The target was an RNA polymerase sigma-70 factor (ECF subfamily) from Actinomycetota.

Target sequence: MADAVAGHVEPQRHPPPRERSRAAAEFEKVYRAHVGPITAYFARRSSDPQTVADLTADTFVRAITSFATFDPVRGSARAWLFGIASRVFAGHCEAHSRRGDSTRRIAGQRLLDADVLEDLVDRIDAEQAGGALLARLAELPRLDREVVELVDLDGLSPKEAAEALGVSAGALRIRLFRARATLRKTTGMER

Starting minibinder: MFEILKALKGSSKLGRPYQEVAKRPSISKFINDDDSPEVKIEAIKKQLKRYEKVLKKVLEGSPFSKMIESHMKYLRKELKKLEKEL

In silico complex, binder last:
């Protein structure tokens, strides 16, 4: 049958149950390891719990859709997921500025269980509680801000952050150095 | 550098609450209030089809699969509501 031929036989491509179960289990490990960090990424960028939940879910839906093509030897799952999250957020911002009033009128709080909503609101408040520091991050050019957040908050290596953001390693290192220097100067974290 | 990390680190507790939060997607992501019921219904059916494809790729019974199923349950409820309005 077409299963013995080239690898592109979409309508009839049904991998064995054990192989399908292994790939699904591997994705679940990636999901569990990164759902917290990805939620935090969106919580720093939106005060609406429903928006945070929706964008986080969309990130992982996109991730599972392309998981078969992800190569862990060539890049980290962390960098890959934060790259997806960054693109999801950019798309949200573009759509929101074009159609925002319909989206803004639906309160996410009514679509969430009360105790889950309370916990997510608490996480959003915690991610934004460093008001003076977060305000200094907002003063950075957007890419510089994203670079320091990915490396210093989310634990990506500079190489991983460059991969996630689609910039050269050299450009990333310069931006990271500059952003850190600015934050030390403005936050009083210098020795 | 440690002080920046301290100031920006969040609670690990959010991971668990997020899994519960992700069960119910916002309907507004896929429709506008001004859309006709027919357009809203089509958008929801399209998203349900997308979720059905996703479920074929995920570990059955896992937290991620339960999140997807919860989103689908919510969308089916909204679909019934909109179909009654026709």
């Amino acid at each position: 049958m077409a299963d013995a031929v080239a690898g592109h036989v979409e309508p009839q491509r049904h991998p064995p149950p054990r192989e399908r179960s292994r790939a699904a289990a591997e994705f679940e490990k990636v999901y569990r390891a990164h759902v917290g960090p990805i939620t935090a990424y969106f919580a720093r960028r939106s005060s609406d719990p429903q928006t945070v939940a929706d964008l986080t879910a969309d990130t992982f839906v996109r991730a599972i859709t392309s998981f078969a093509t992800f190569d862990p030897v060539r890049g980290s799952a962390r960098a890959w997921l934060f790259g997806i999250a960054s693109r999801v957020f950019a798309g949200h911002c573009e759509a929101h500025s074009r159609r925002g009033d319909s989206t803004r009128r639906i309160a996410g709080q009514r679509l969430l269980d009360a105790d889950v909503l309370e916990d997510l609101v608490d996480r959003i408040d915690a991610e934004q509680a460093g008001g003076a520091l977060l305000a200094r991050l907002a003063e950075l050019p957007r890419l510089d801000r994203e670079v320091v957040e990915l490396v210093d908050l989310d634990g990506l290596s500079p190489k991983e952050a460059a991969e996630a953001l689609g910039v050269s390693a050299g450009a990333l290192r310069i931006r990271l150095f500059r952003a850190r220097a600015t934050l030390r100067k403005t936050t009083g974290m210098e020795r | 550098m440690f002080e920046i990390l301290k100031a920006l680190k969040g609670s690990s507790k959010l991971g668990r609450p997020y899994q519960e939060v992700a069960k119910r997607p916002s309907i507004s992501k896929f429709i506008n209030d001004d859309d006709s019921p027919e357009v809203k219904i089509e958008a929801i059916k399209k998203q349900l089809k997308r979720y059905e494809k996703v479920l074929k790729k995920v570990l059955e019974g896992s937290p991620f699969s339960k999140m997807i199923e919860s989103h689908m349950k919510y969308l089916r409820k909204e679909l019934k509501k909109l179909e009654k309005e026709l």

All structures were computer models, and the effects on binding were predicted from them, not measured.

## Design 1

The binder received glutamate in place of Ile4, methionine in place of Leu8, isoleucine in place of Leu14 and lysine in place of Arg24. Predicted affinity was about level with the starting design, which remained the reference. In a shifted pose, Met8 kept leucine's contacts with target Leu133 and Leu153 and added Gly130 and Leu134. Lys24 traded a backbone hydrogen bond to target Gln50 for a salt bridge with Asp113. The new contacts brought no net advantage.

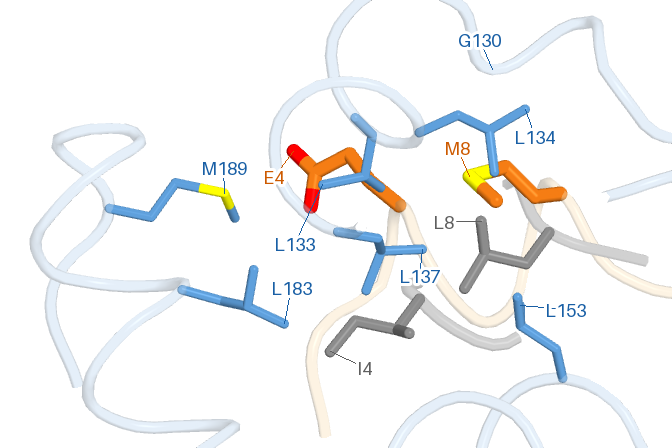
Methionine in place of Leu8 and glutamate in place of Ile4 (old side chains gray, new orange), with target Leu133, Leu134 and Leu153 in blue. In every panel, a dashed line is a polar contact in that particular model; some don't hold up in repeat predictions, and the text doesn't count them.

## Design 2

With methionine in place of Glu3, arginine in place of Asn32, serine in place of Val54 and lysine in place of Phe64, the binder was far less likely to bind, by the model. It could not be placed reliably on the target. Phe64, on binder helix 3, had nestled among target Phe27, Tyr31, Phe60 and Ile64, and a charge in that hydrophobic patch plausibly contributed to the loss.

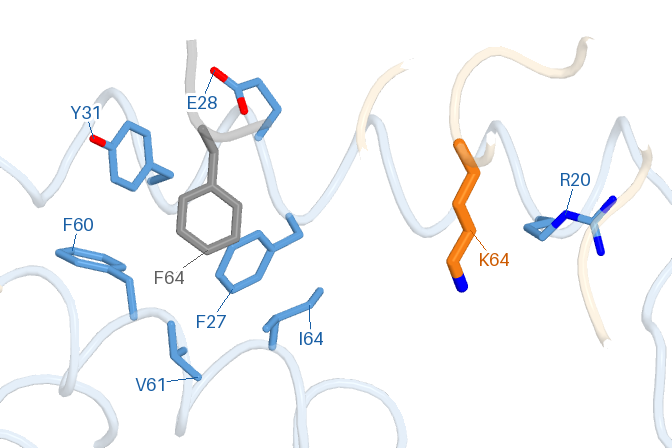
Lysine in place of Phe64, overlaid on the reference pose near target Phe27, Tyr31, Phe60 and Ile64.

## Design 3

Phenylalanine in place of Leu59 and isoleucine in place of Phe64 gave a large predicted loss. The smaller isoleucine reached target Phe27 and Tyr31 but not Phe60 or Ile64, suggesting an underfilled patch. In the preceding binder loop, positions 59 and 62 both lost contact with target Glu28.

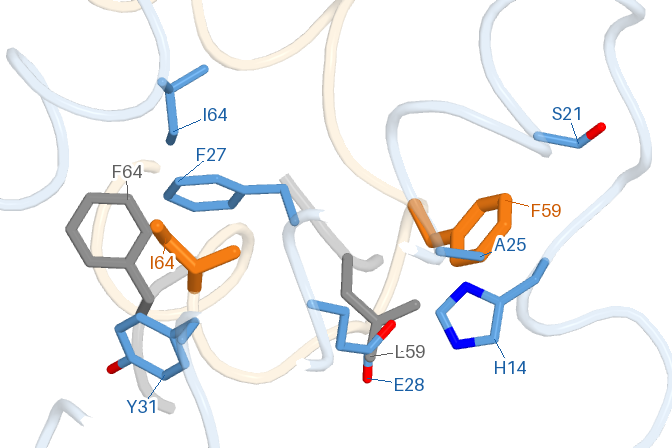
Isoleucine in place of Phe64 and phenylalanine in place of Leu59 near target Ala25, Phe27 and Tyr31, with the old binder overlaid on the new pose.

## Design 4

Histidine in place of Lys29 and aspartate in place of Pro63 were together computed to be favorable, and this design became the reference. Pro63 had simply rested against target Arg32, whereas Asp63 formed a salt bridge with it and a backbone hydrogen bond to Glu28, despite that residue's like charge. In the binder's long loop, His29 gave up lysine's salt bridge with target Asp58 but gained a backbone hydrogen bond to Asp54 and contact with Leu55. Either change could have been responsible.

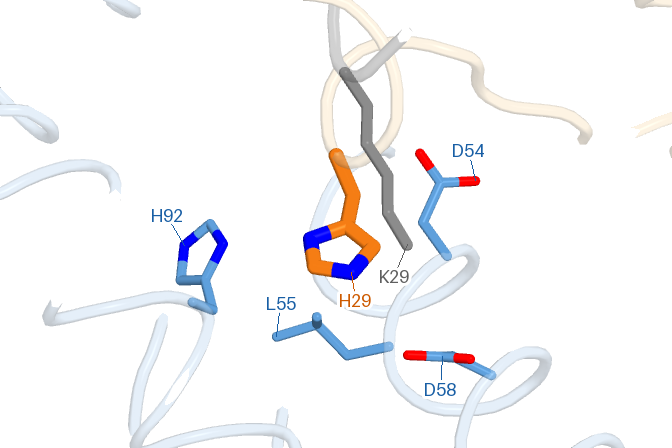
Histidine in place of Lys29, with target Asp54, Leu55, Asp58 and His92.

## Design 5

Leucine in place of Gln19 and glutamate in place of Leu59 left predicted affinity essentially unchanged, and neither was kept. Leu19 found a new contact with target Gly36, while Glu59 only grazed target Ala24 and Glu28, where leucine had packed. The effects may have been small or may have cancelled.

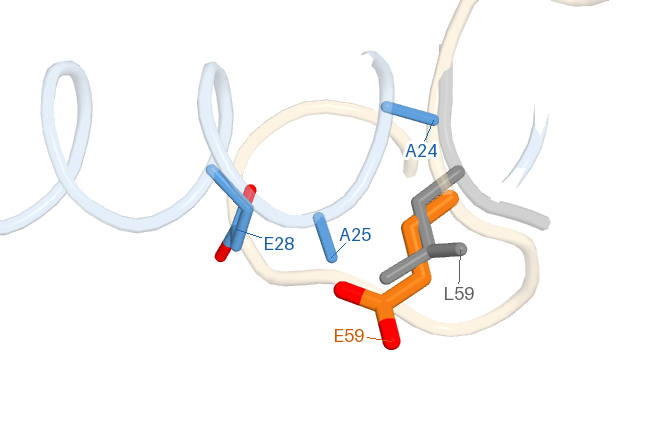
Glutamate in place of Leu59, beside target Ala24, Ala25 and Glu28.

## Design 6

This design combined isoleucine in place of Leu14, glycine in place of Ala22, tyrosine in place of Ile31 and glutamate in place of Lys57. Predicted affinity was higher, making it the new reference. Binder Tyr31 gained a backbone hydrogen bond to target His96, while Ile14 lost contact with target Ala126, Glu57 loosened from target Ile64, and Gly22 stayed off the interface. As the pose shifted, binder His29 and His71 formed hydrogen bonds to target Asp58 and the Ala53 backbone, respectively. The benefit may have come from better overall seating, and no single change could be credited.

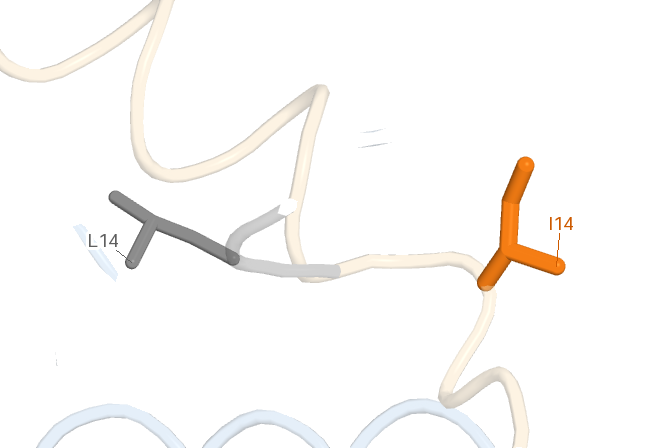
Isoleucine in place of Leu14, with the old binder overlaid on the new pose and no target residue near enough to draw.

## Design 7

Glutamate in place of both Lys13 and Ser28, isoleucine in place of Pro17 and glutamine in place of His71 were computed to be unfavorable as a set. Gln71 hydrogen-bonded to target Asp54 instead of the Ala53 backbone, and binder Phe30 came away from target Asp58. Glu28 preserved the backbone bond to target His96, and positions 13 and 17 had no lasting contacts. These modest differences did not clearly explain the result.

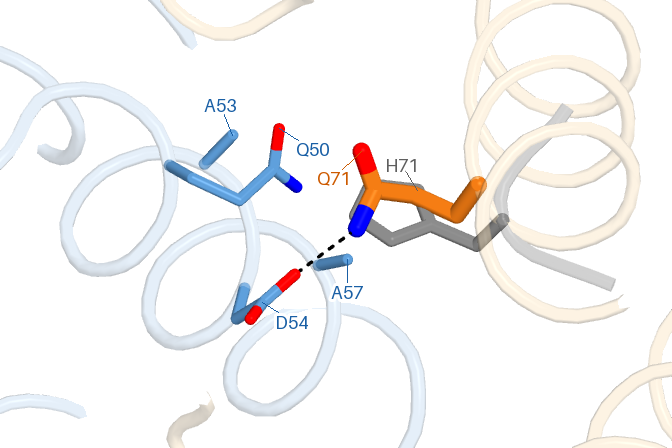
Glutamine in place of His71, with target Ala53, Asp54 and Ala57.

## Design 8

With tryptophan in place of both Asp63 and His71, predicted affinity was much lower. Trp63 still lay against target Arg32 but could not form the salt bridge, and Trp71 lost the hydrogen bond to target Ala53. Binder His29 also lost its bonds to target Asp54 and His92, suggesting that bulk on helix 3 disturbed the fit elsewhere.

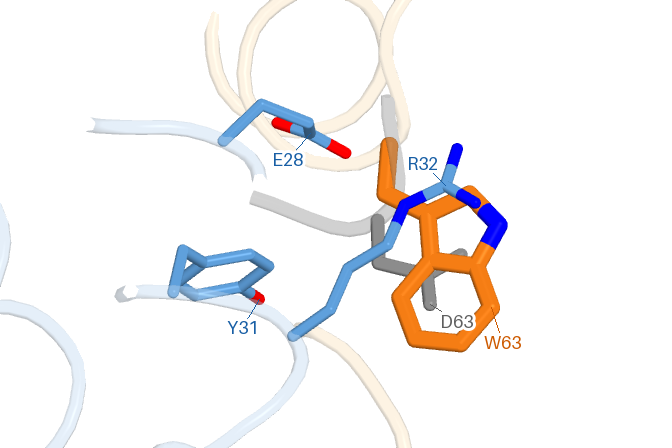
Tryptophan in place of Asp63, near target Glu28, Tyr31 and Arg32.

## Design 9

Phenylalanine in place of Leu8 and methionine in place of Ile27 were computed to be roughly neutral, so the reference stood. Phe8 lost leucine's packing against target Leu134, and Met27 lacked the earlier backbone hydrogen bonds to target Asp48 and Thr51. Those contacts appeared dispensable.

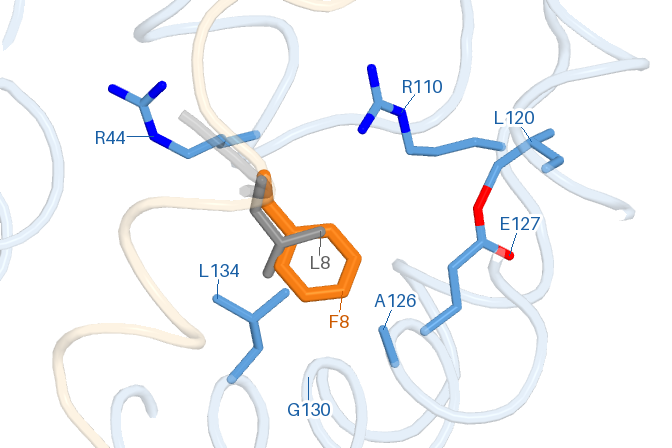
Phenylalanine in place of Leu8, with target Arg44, Gly130 and Leu134.

## Design 10

Methionine in place of Arg24 and leucine in place of Phe64 produced a predicted loss. Position 24 had no stable contact before or after, making Leu64 the likelier cause. Like isoleucine earlier, it met target Phe27 and Tyr31 but missed Phe60 and Ile64, so hydrophobicity without reach seemed insufficient.

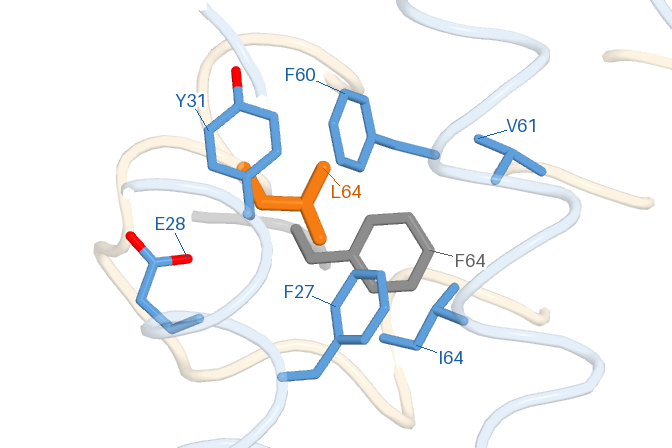
Leucine in place of Phe64, with target Phe27, Tyr31, Phe60 and Ile64.

## Design 11

Given alanine in place of Val54 and asparagine in place of Leu59, the binder was about as likely to bind, by the model, and the reference was retained. The shorter Ala54 kept contact with target Val61 but not Ile64, against which binder Glu57 now packed, perhaps compensating. Asn59 only brushed the target, again suggesting that leucine was not essential there.

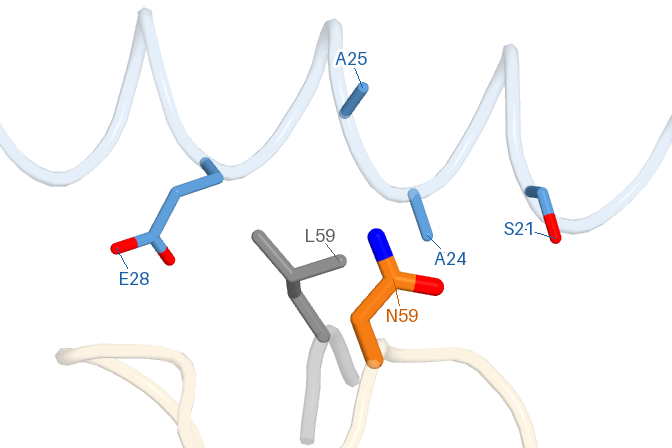
Asparagine in place of Leu59, beside target Ser21, Ala24 and Ala25.

## Design 12

Glycine in place of Asn32 and valine in place of Ser62 were computed to be strongly unfavorable. No dependable pose emerged. In the reference, these loop residues had hydrogen-bonded to the target's Ala95 backbone and Glu28, respectively. Neither replacement had a side chain capable of such a bond, which may explain the loss.

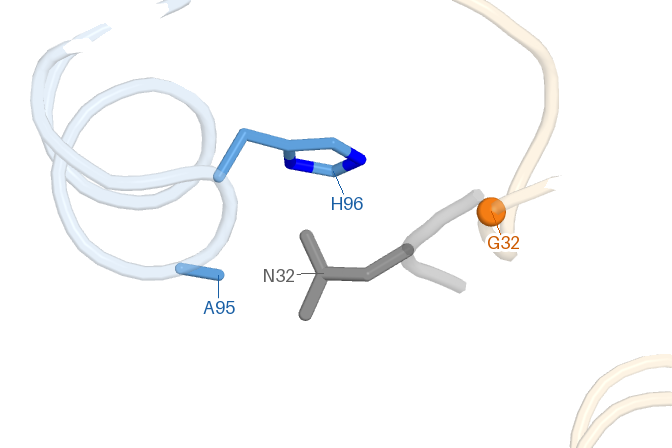
Glycine in place of Asn32, overlaid on the reference pose near target Ala95 and His96.

## Design 13

The changes were tyrosine in place of Ser11, serine in place of Ile27, arginine in place of Phe30 and phenylalanine in place of Asn32. Predicted affinity was lower. The binder took a different pose, in which Arg30 made only glancing contacts, although its charge might have suited target Asp54 and Asp58, where Phe30 had packed. Phe32 exchanged the bond to target Ala95 for packing against Arg99 and Arg104, and Ser27 left the interface. The loop's fit may have mattered more than charge matching.

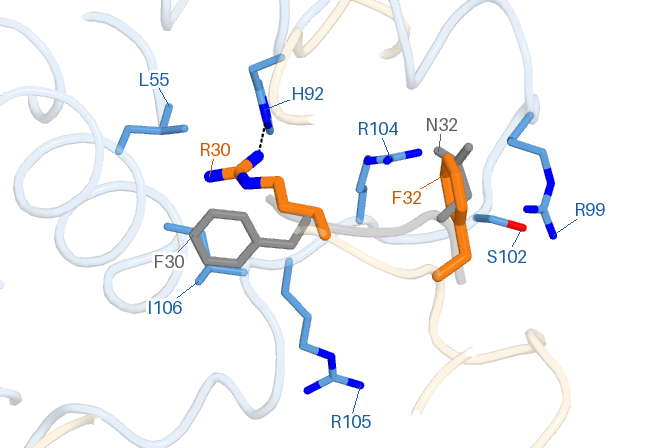
Arginine in place of Phe30 and phenylalanine in place of Asn32, with target Leu55, His92, Arg99 and Arg104.

## Design 14

Valine in place of Leu5 and phenylalanine in place of His29 made the design less likely to bind, by the model. Phe29 still packed against target Asp54, Leu55 and Asp58, but histidine's hydrogen bonds to Asp54, Asp58 and His92 were gone, suggesting that this polar site needed more than a ring. The shorter Val5 also lost contact with target Leu133.

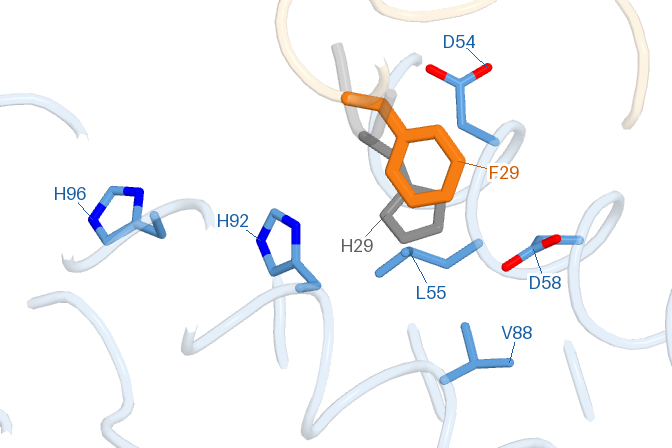
Phenylalanine in place of His29, among target Asp54, Leu55, Asp58 and His92.

## Design 15

Lysine in place of Ala7, phenylalanine in place of Lys9, glutamine in place of His29 and methionine in place of Phe64 amounted to a predicted loss. Met64 preserved phenylalanine's contacts, Phe9 packed more widely than lysine had, and Lys7 stayed clear of the target. Gln29, however, only skimmed target Asp54 and Leu55, and binder Phe30 and Tyr31 lost contacts too. The loosened loop was a plausible cause, though methionine could not be excluded.

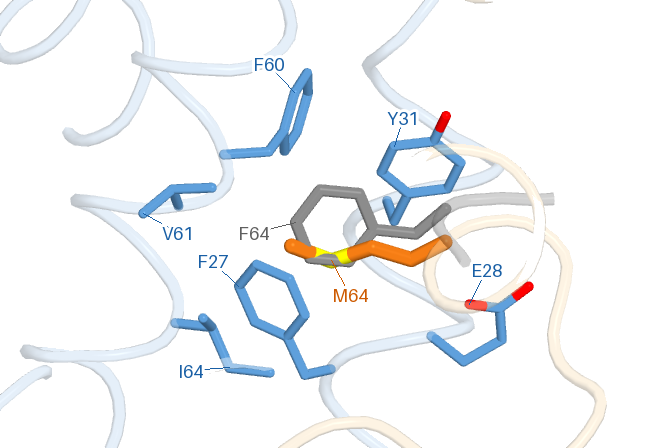
Methionine in place of Phe64, among target Phe27, Tyr31, Phe60 and Ile64.

## What the predictions favored

Design 6 was the best overall, with higher predicted affinity than the start. It carried His29 and Asp63 from design 4, together with Ile14, Gly22, Tyr31 and Glu57.

Final sequence: MFEILKALKGSSKIGRPYQEVGKRPSISHFYNDDDSPEVKIEAIKKQLKRYEKVLKEVLEGSDFSKMIESHMKYLRKELKKLEKEL

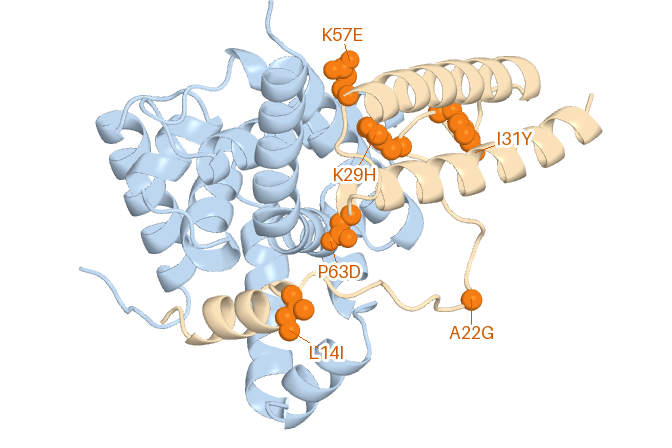
The final complex, with the target pale blue, the binder pale orange and side chains that differ from the start as orange spheres.

Because changes always came in groups, preferences at single positions remained inferences. On binder helix 3, the predictions favored a large hydrophobic residue at 64, with phenylalanine spanning target Phe27, Tyr31, Phe60 and Ile64. They also favored an acidic residue at 63 facing target Arg32, and histidine at 71 bonding to the target's Ala53 backbone. In the loops, they favored a hydrogen-bonding histidine at 29 against target Asp54, Asp58 and His92, phenylalanine packing beside it at 30, and small polar side chains at 32 and 62.

Binder positions 8 and 59 tolerated some variation. The predictions argued against charged or shorter aliphatic residues at 64, tryptophan at 63 and 71, and changes that removed the hydrogen bonds at 29, 32 and 62.